# Antibody substitutions against a winged helix-turn-helix regulator

The target, a bacterial winged helix-turn-helix transcriptional regulator: MQSFCAQKLKTLADSTRLEVLELLMNGPKHVGEINAVLGLQQSLLSHHLKVLREEGFVTATRDGKAVLYQLDPAVERANAGKAIDLGCCLLSFESHR

The starting antibody Fv: VH: QVQLQQSGADLVRPGASVKLSCTASGFTIAKRYMHWVKQRPEQGLEWIGRIDPENGETKYAPKFQDKATLTADTSSNTAYLQLSSLTSEDTAVYYCGRVDKKGSWGQGTTLTVSS VL: DIVMTQSQKLMSTSVGDRVSITCKASQIVSSIVAWYQQKPGQSPKPLIYLASSRYTGVPDRFTGSGSGTDFTLTINNVQSDDLADYFCLQNNSLPLTFGAGTKLELK

The target site comprises helical surfaces, including Glu19, Glu22, Glu33 and Val37, and the Gly39–Leu40–Gln41 loop. Numbering runs sequentially along each chain, without an antibody numbering scheme. All structures and substitution effects here are computed, not measured. Each variant is compared with the baseline, the best design up to that point.

## Heavy-chain K31R

Q: Is K31R in CDR-H1 expected to enhance or reduce affinity?

A: Neither. Lys31 rests against target Leu44, whereas Arg only grazes that residue and the nearby loop. Both are long and positive, and they appear interchangeable here. Lys stays.

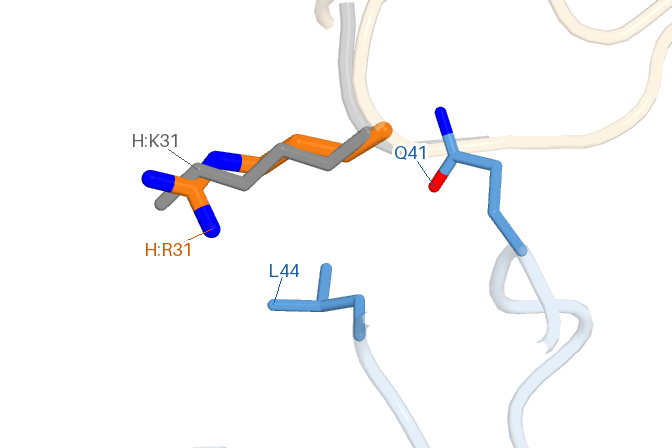
Heavy-chain K31R near target Gln41 and Leu44, with the old side chain gray, the new one orange and target residues blue. These views use one predicted model apiece and draw its polar contacts as dashes; the discussion ignores those that don't recur across predictions.

## Light-chain Y49K

Q: What does Y49K do to predicted affinity?

A: It lowers it sharply. Framework Tyr49 lies against target Val37, and a flexible, charged Lys is probably a poor cover for that nonpolar side chain. The variant cannot be placed reliably, so its contacts are unknown. Tyr stays.

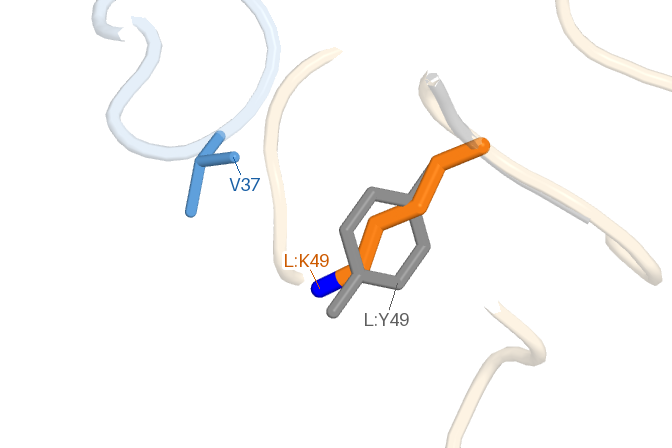
Light-chain Y49K, overlaid on the baseline pose, near target Val37.

## Heavy-chain D100E

Q: How does the D100E variant fare against the baseline?

A: Far worse in the prediction. Asp100 in CDR-H3 fits against target Leu38 and Gly39. Glu keeps the charge but adds a methylene, suggesting that space is tight, although no dependable pose is available to confirm this. Asp stays.

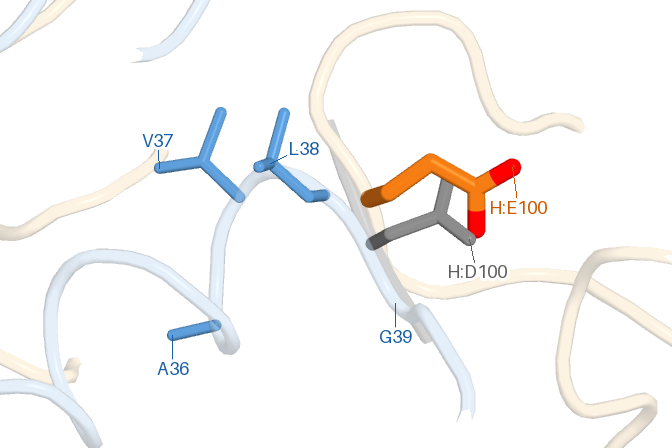
Heavy-chain D100E beside target Ala36, Val37, Leu38 and Gly39.

## Heavy-chain Y33V

Q: Suppose Y33V is introduced. What happens to binding?

A: Little change is predicted. Tyr33 in CDR-H1 contacts target Leu40 and Gln41 and hydrogen-bonds to the Gln42 backbone. Val gives these up but keeps the main-chain hydrogen bond with target Gly39, which may be what matters. Tyr stays.

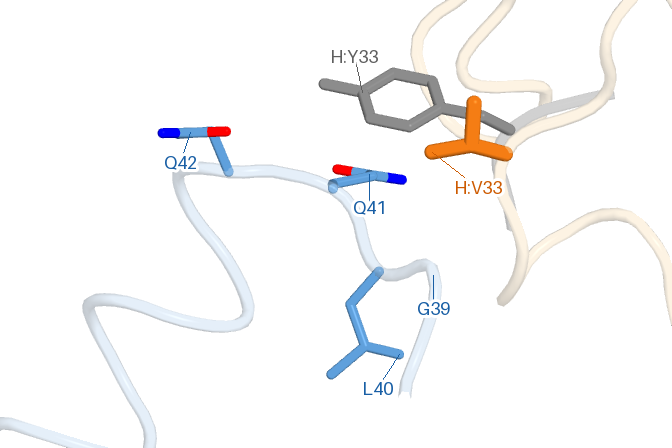
Heavy-chain Y33V beside target Gly39, Leu40, Gln41 and Gln42.

## Heavy-chain D52F

Q: Is D52F expected to enhance or reduce affinity?

A: Enhance it. Asp52 in CDR-H2 touches only target Gln41, while Phe also reaches Leu40, and heavy-chain Asn55 gains a hydrogen bond to Gln41. Covering Leu40 with an aromatic ring plausibly outweighs losing the heavy-chain Tyr33 bond to target Gln42 and the heavy-chain Lys101 salt bridge to target Glu19. D52F enters the baseline.

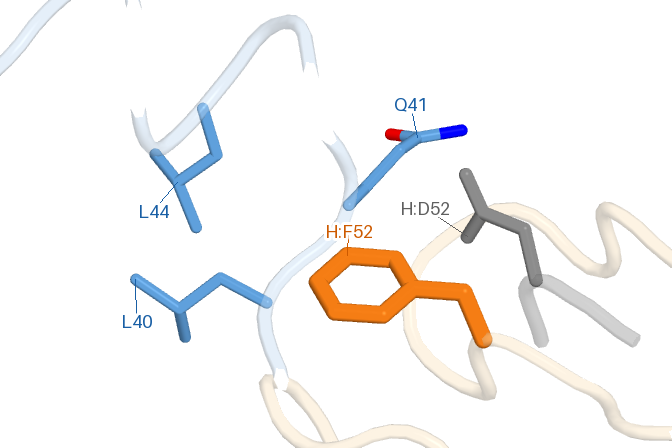
Heavy-chain D52F near target Leu40, Gln41 and Leu44.

## Light-chain N91R

Q: What does N91R do to predicted affinity?

A: It lowers it. Both Asn and Arg at this CDR-L3 position merely brush target Ala36, so the contacts do not explain the drop. A long, charged side chain may be hard to accommodate there. Asn stays.

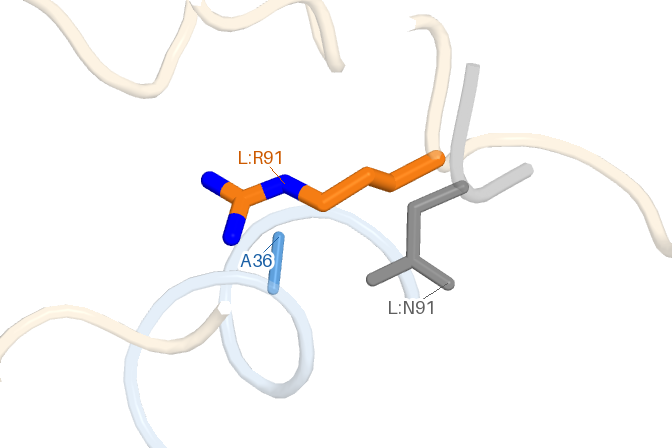
Light-chain N91R near target Ala36.

## Heavy-chain F52L

Q: How does the F52L variant compare with the baseline?

A: It is predicted to fare worse. Leu still touches target Gln41 but misses Leu40. Heavy-chain Lys31 also loses target Leu44, and heavy-chain Asn55 loses its bond to Gln41. Hydrophobicity alone seems insufficient without the ring's reach. Phe stays.

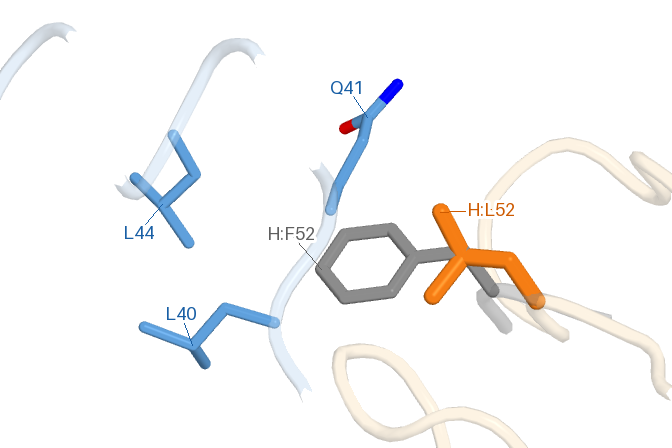
Heavy-chain F52L near target Leu40, Gln41 and Leu44.

## Heavy-chain K102H

Q: If K102H is introduced, what happens to binding?

A: It is predicted to improve. Lys102 in CDR-H3 has no lasting target contact, whereas His hydrogen-bonds to target Glu19, and neighboring heavy-chain Lys101 gains a salt bridge to target Glu22. The less flexible imidazole may present its donor better to this acidic patch. K102H joins the baseline.

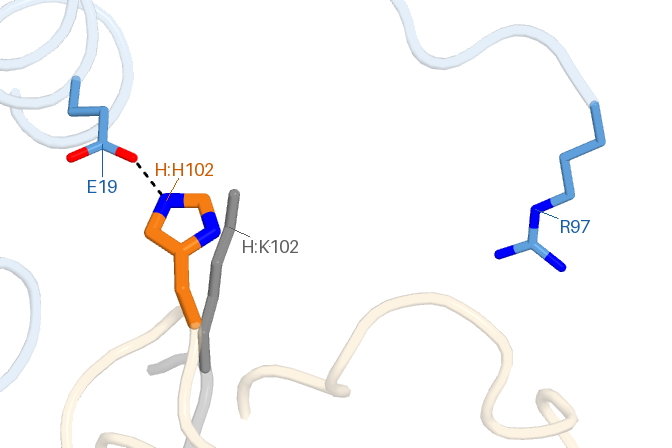
Heavy-chain K102H near target Glu19 and Arg97.

## Heavy-chain N55T

Q: Is N55T expected to enhance or reduce affinity?

A: Enhance it. Asn55 in CDR-H2 hydrogen-bonds to target Gln41, and Thr keeps such a bond while also nestling against that residue. Having a hydroxyl beside a methyl group probably lets it do both. N55T joins the baseline.

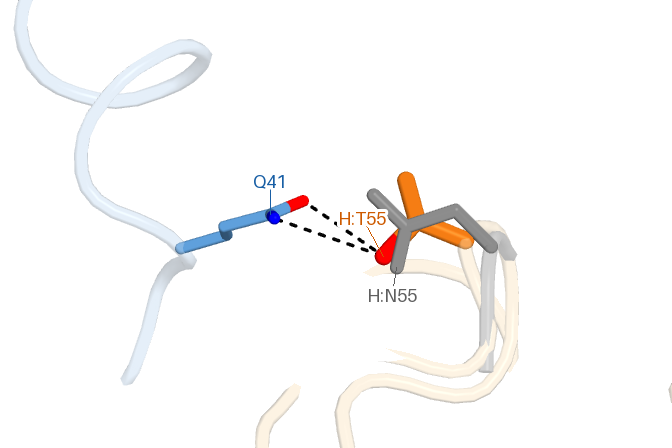
Heavy-chain N55T beside target Gln41.

## Light-chain N91H

Q: What does N91H do to predicted affinity?

A: Nothing meaningful. His sits against target Ala36, which Asn only skims, and light-chain Ile32 now reaches it too. Extra contact with this small side chain apparently offers little, though His is tolerated where Arg is not. Asn stays.

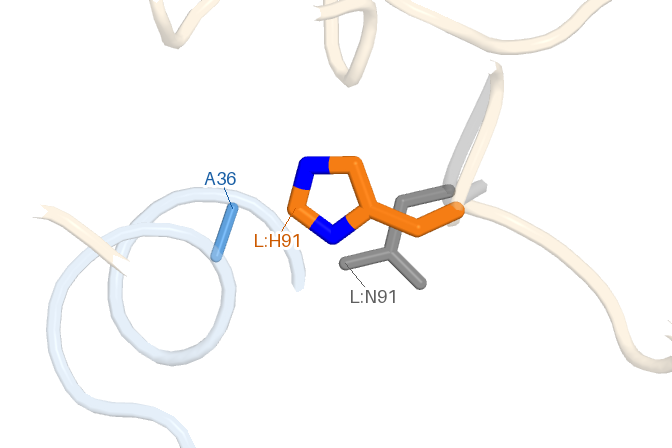
Light-chain N91H near target Ala36.

## Light-chain Y55H

Q: How does the Y55H variant fare against the baseline?

A: About equally in the prediction. Neither Tyr nor His at this CDR-L2 position touches the target consistently, which likely explains the indifference. Tyr stays.

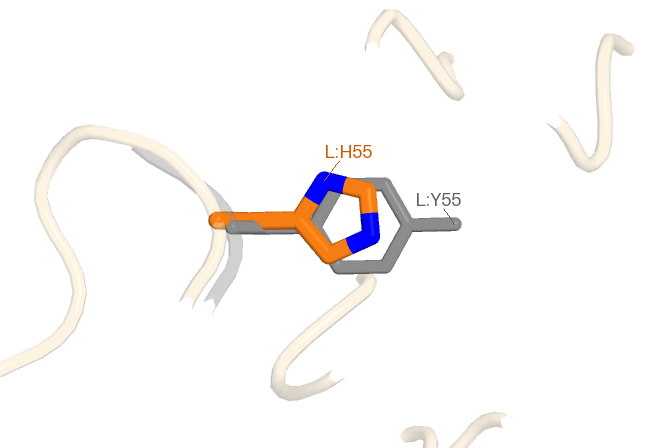
Light-chain Y55H, with no target residue close enough to draw.

## Heavy-chain R32N

Q: Suppose R32N is introduced. What happens to binding?

A: It is predicted to weaken greatly. Arg32 in CDR-H1 lies against target Leu40, while the shorter Asn only grazes Gly39. Heavy-chain Tyr33 loses its main-chain bond and packing with Gly39, and heavy-chain Lys31 leaves target Leu44.

New contacts, a hydrogen bond from heavy-chain Glu57 to target Gln41 and packing of light-chain Ile32 on target Ala36, do not compensate. Arg seems to seat CDR-H1 against the target loop, and it stays.

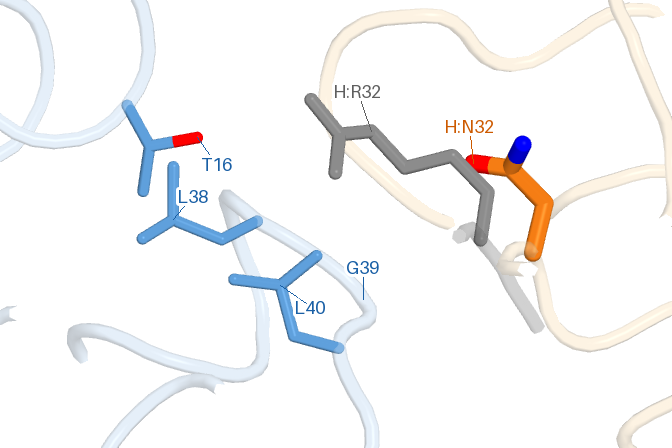
Heavy-chain R32N near target Thr16, Leu38, Gly39 and Leu40.

## Light-chain S30M

Q: Is S30M expected to enhance or reduce affinity?

A: Neither. Ser30 in CDR-L1 hydrogen-bonds to target Glu33, while Met instead leans on target His30. The polar and nonpolar contacts may be of similar value. Ser stays.

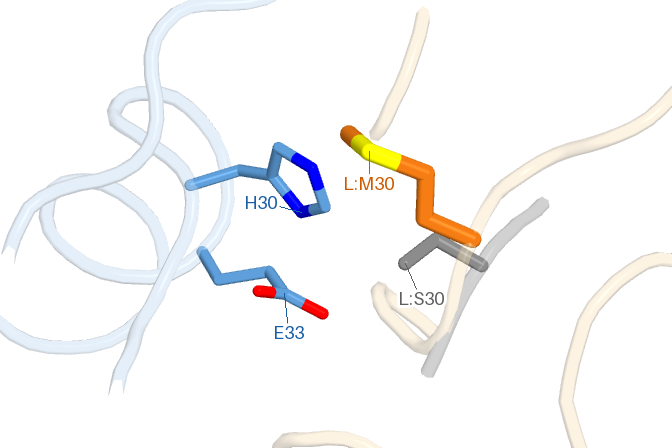
Light-chain S30M near target His30 and Glu33.

## Heavy-chain R32T

Q: What does R32T do to predicted affinity?

A: It lowers it steeply. The variant has no trustworthy pose from which to read contacts. Like Asn, Thr is short and uncharged, so Arg's reach to target Leu40, its charge, or both may be needed. Arg stays.

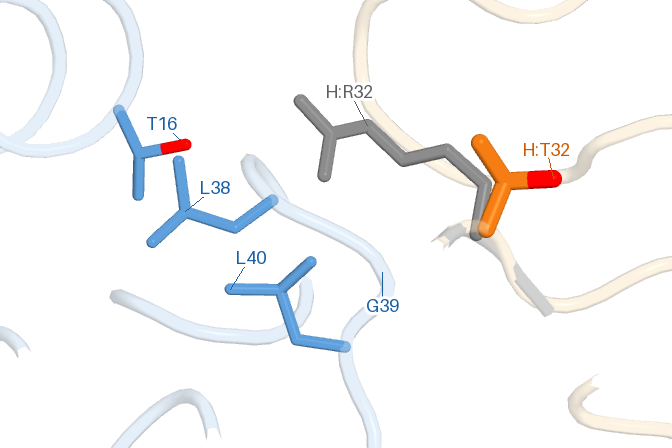
Heavy-chain R32T, overlaid on the baseline pose, near target Thr16, Leu38, Gly39 and Leu40.

## Heavy-chain Y33G

Q: How does the Y33G variant compare with the baseline?

A: It is predicted to fare about equally. Gly forfeits Tyr's packing on target Gly39, Leu40 and Gln41 but keeps the main-chain bond to Gly39, and heavy-chain Arg32 gains a hydrogen bond to the target Leu38 backbone. As with Val, the backbone seems to do the essential work. Tyr stays.

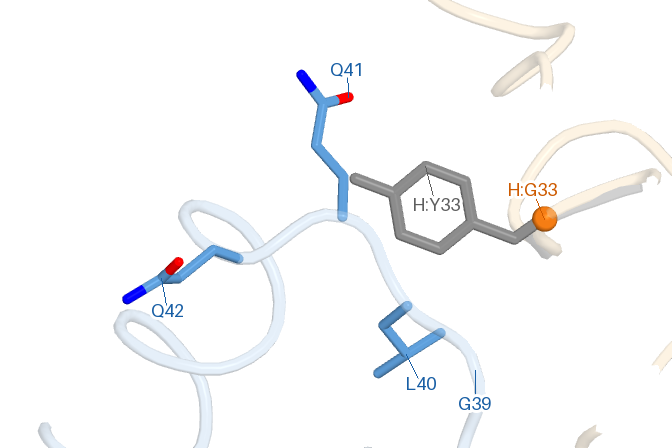
Heavy-chain Y33G beside target Gly39, Leu40, Gln41 and Gln42.

## Light-chain L50F

Q: If L50F is introduced, what happens to binding?

A: It is predicted to weaken. Leu50 in CDR-L2 contacts target Glu33 and Val37. Phe keeps both and adds Lys29, while light-chain Ile32 shifts from target Gly32 to Ala36. The larger ring may disturb the fit along this helix. Leu stays.

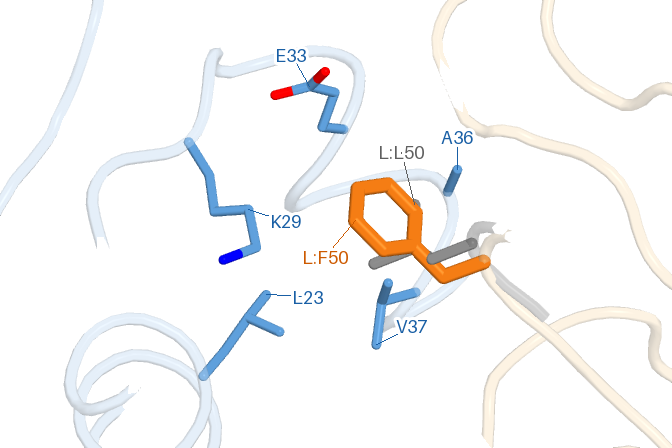
Light-chain L50F near target Leu23, Lys29, Glu33, Ala36 and Val37.

## The final design

The best design overall carries heavy-chain D52F/N55T/K102H: VH: QVQLQQSGADLVRPGASVKLSCTASGFTIAKRYMHWVKQRPEQGLEWIGRIFPETGETKYAPKFQDKATLTADTSSNTAYLQLSSLTSEDTAVYYCGRVDKHGSWGQGTTLTVSS VL: DIVMTQSQKLMSTSVGDRVSITCKASQIVSSIVAWYQQKPGQSPKPLIYLASSRYTGVPDRFTGSGSGTDFTLTINNVQSDDLADYFCLQNNSLPLTFGAGTKLELK

It is predicted to bind far better than the starting antibody, with moderate confidence in the modelled interface.

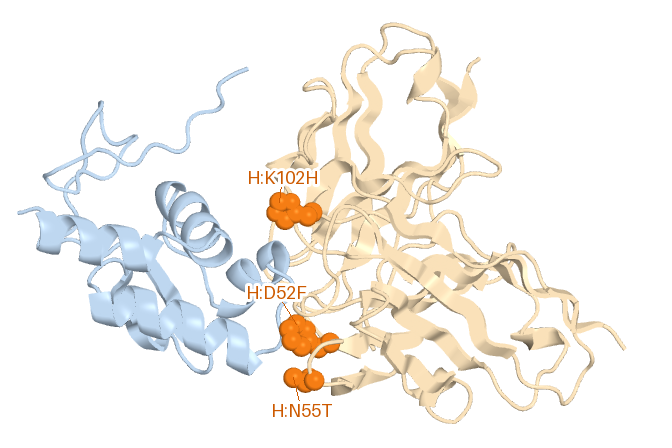
The final complex, with the target pale blue, the binder pale orange and the side chains that differ from the start as orange spheres.

## What this target wants from a binder

At the target's Gly39–Gln41 loop, the predictions favor a long, positive Arg at heavy-chain 32 and an aromatic ring at heavy-chain 52, both against Leu40. They also favor a small hydrogen-bonding Thr at heavy-chain 55 against Gln41. Heavy-chain 33 offers its backbone to Gly39 and tolerates much smaller side chains.

Along the helices, they favor a compact Asp at heavy-chain 100 beside target Leu38 and His at heavy-chain 102 bonding to target Glu19. Heavy-chain Lys101, itself untested, pairs with target Glu22 and bonds to the Val37 backbone. Light-chain Tyr49 and Leu50 give Val37 a nonpolar cover.

The predictions disfavor short residues at heavy-chain 32, Asp or Leu at heavy-chain 52, Glu at heavy-chain 100, Lys at light-chain 49, Phe at light-chain 50 and Arg at light-chain 91. Added contact alone does not guarantee a predicted gain.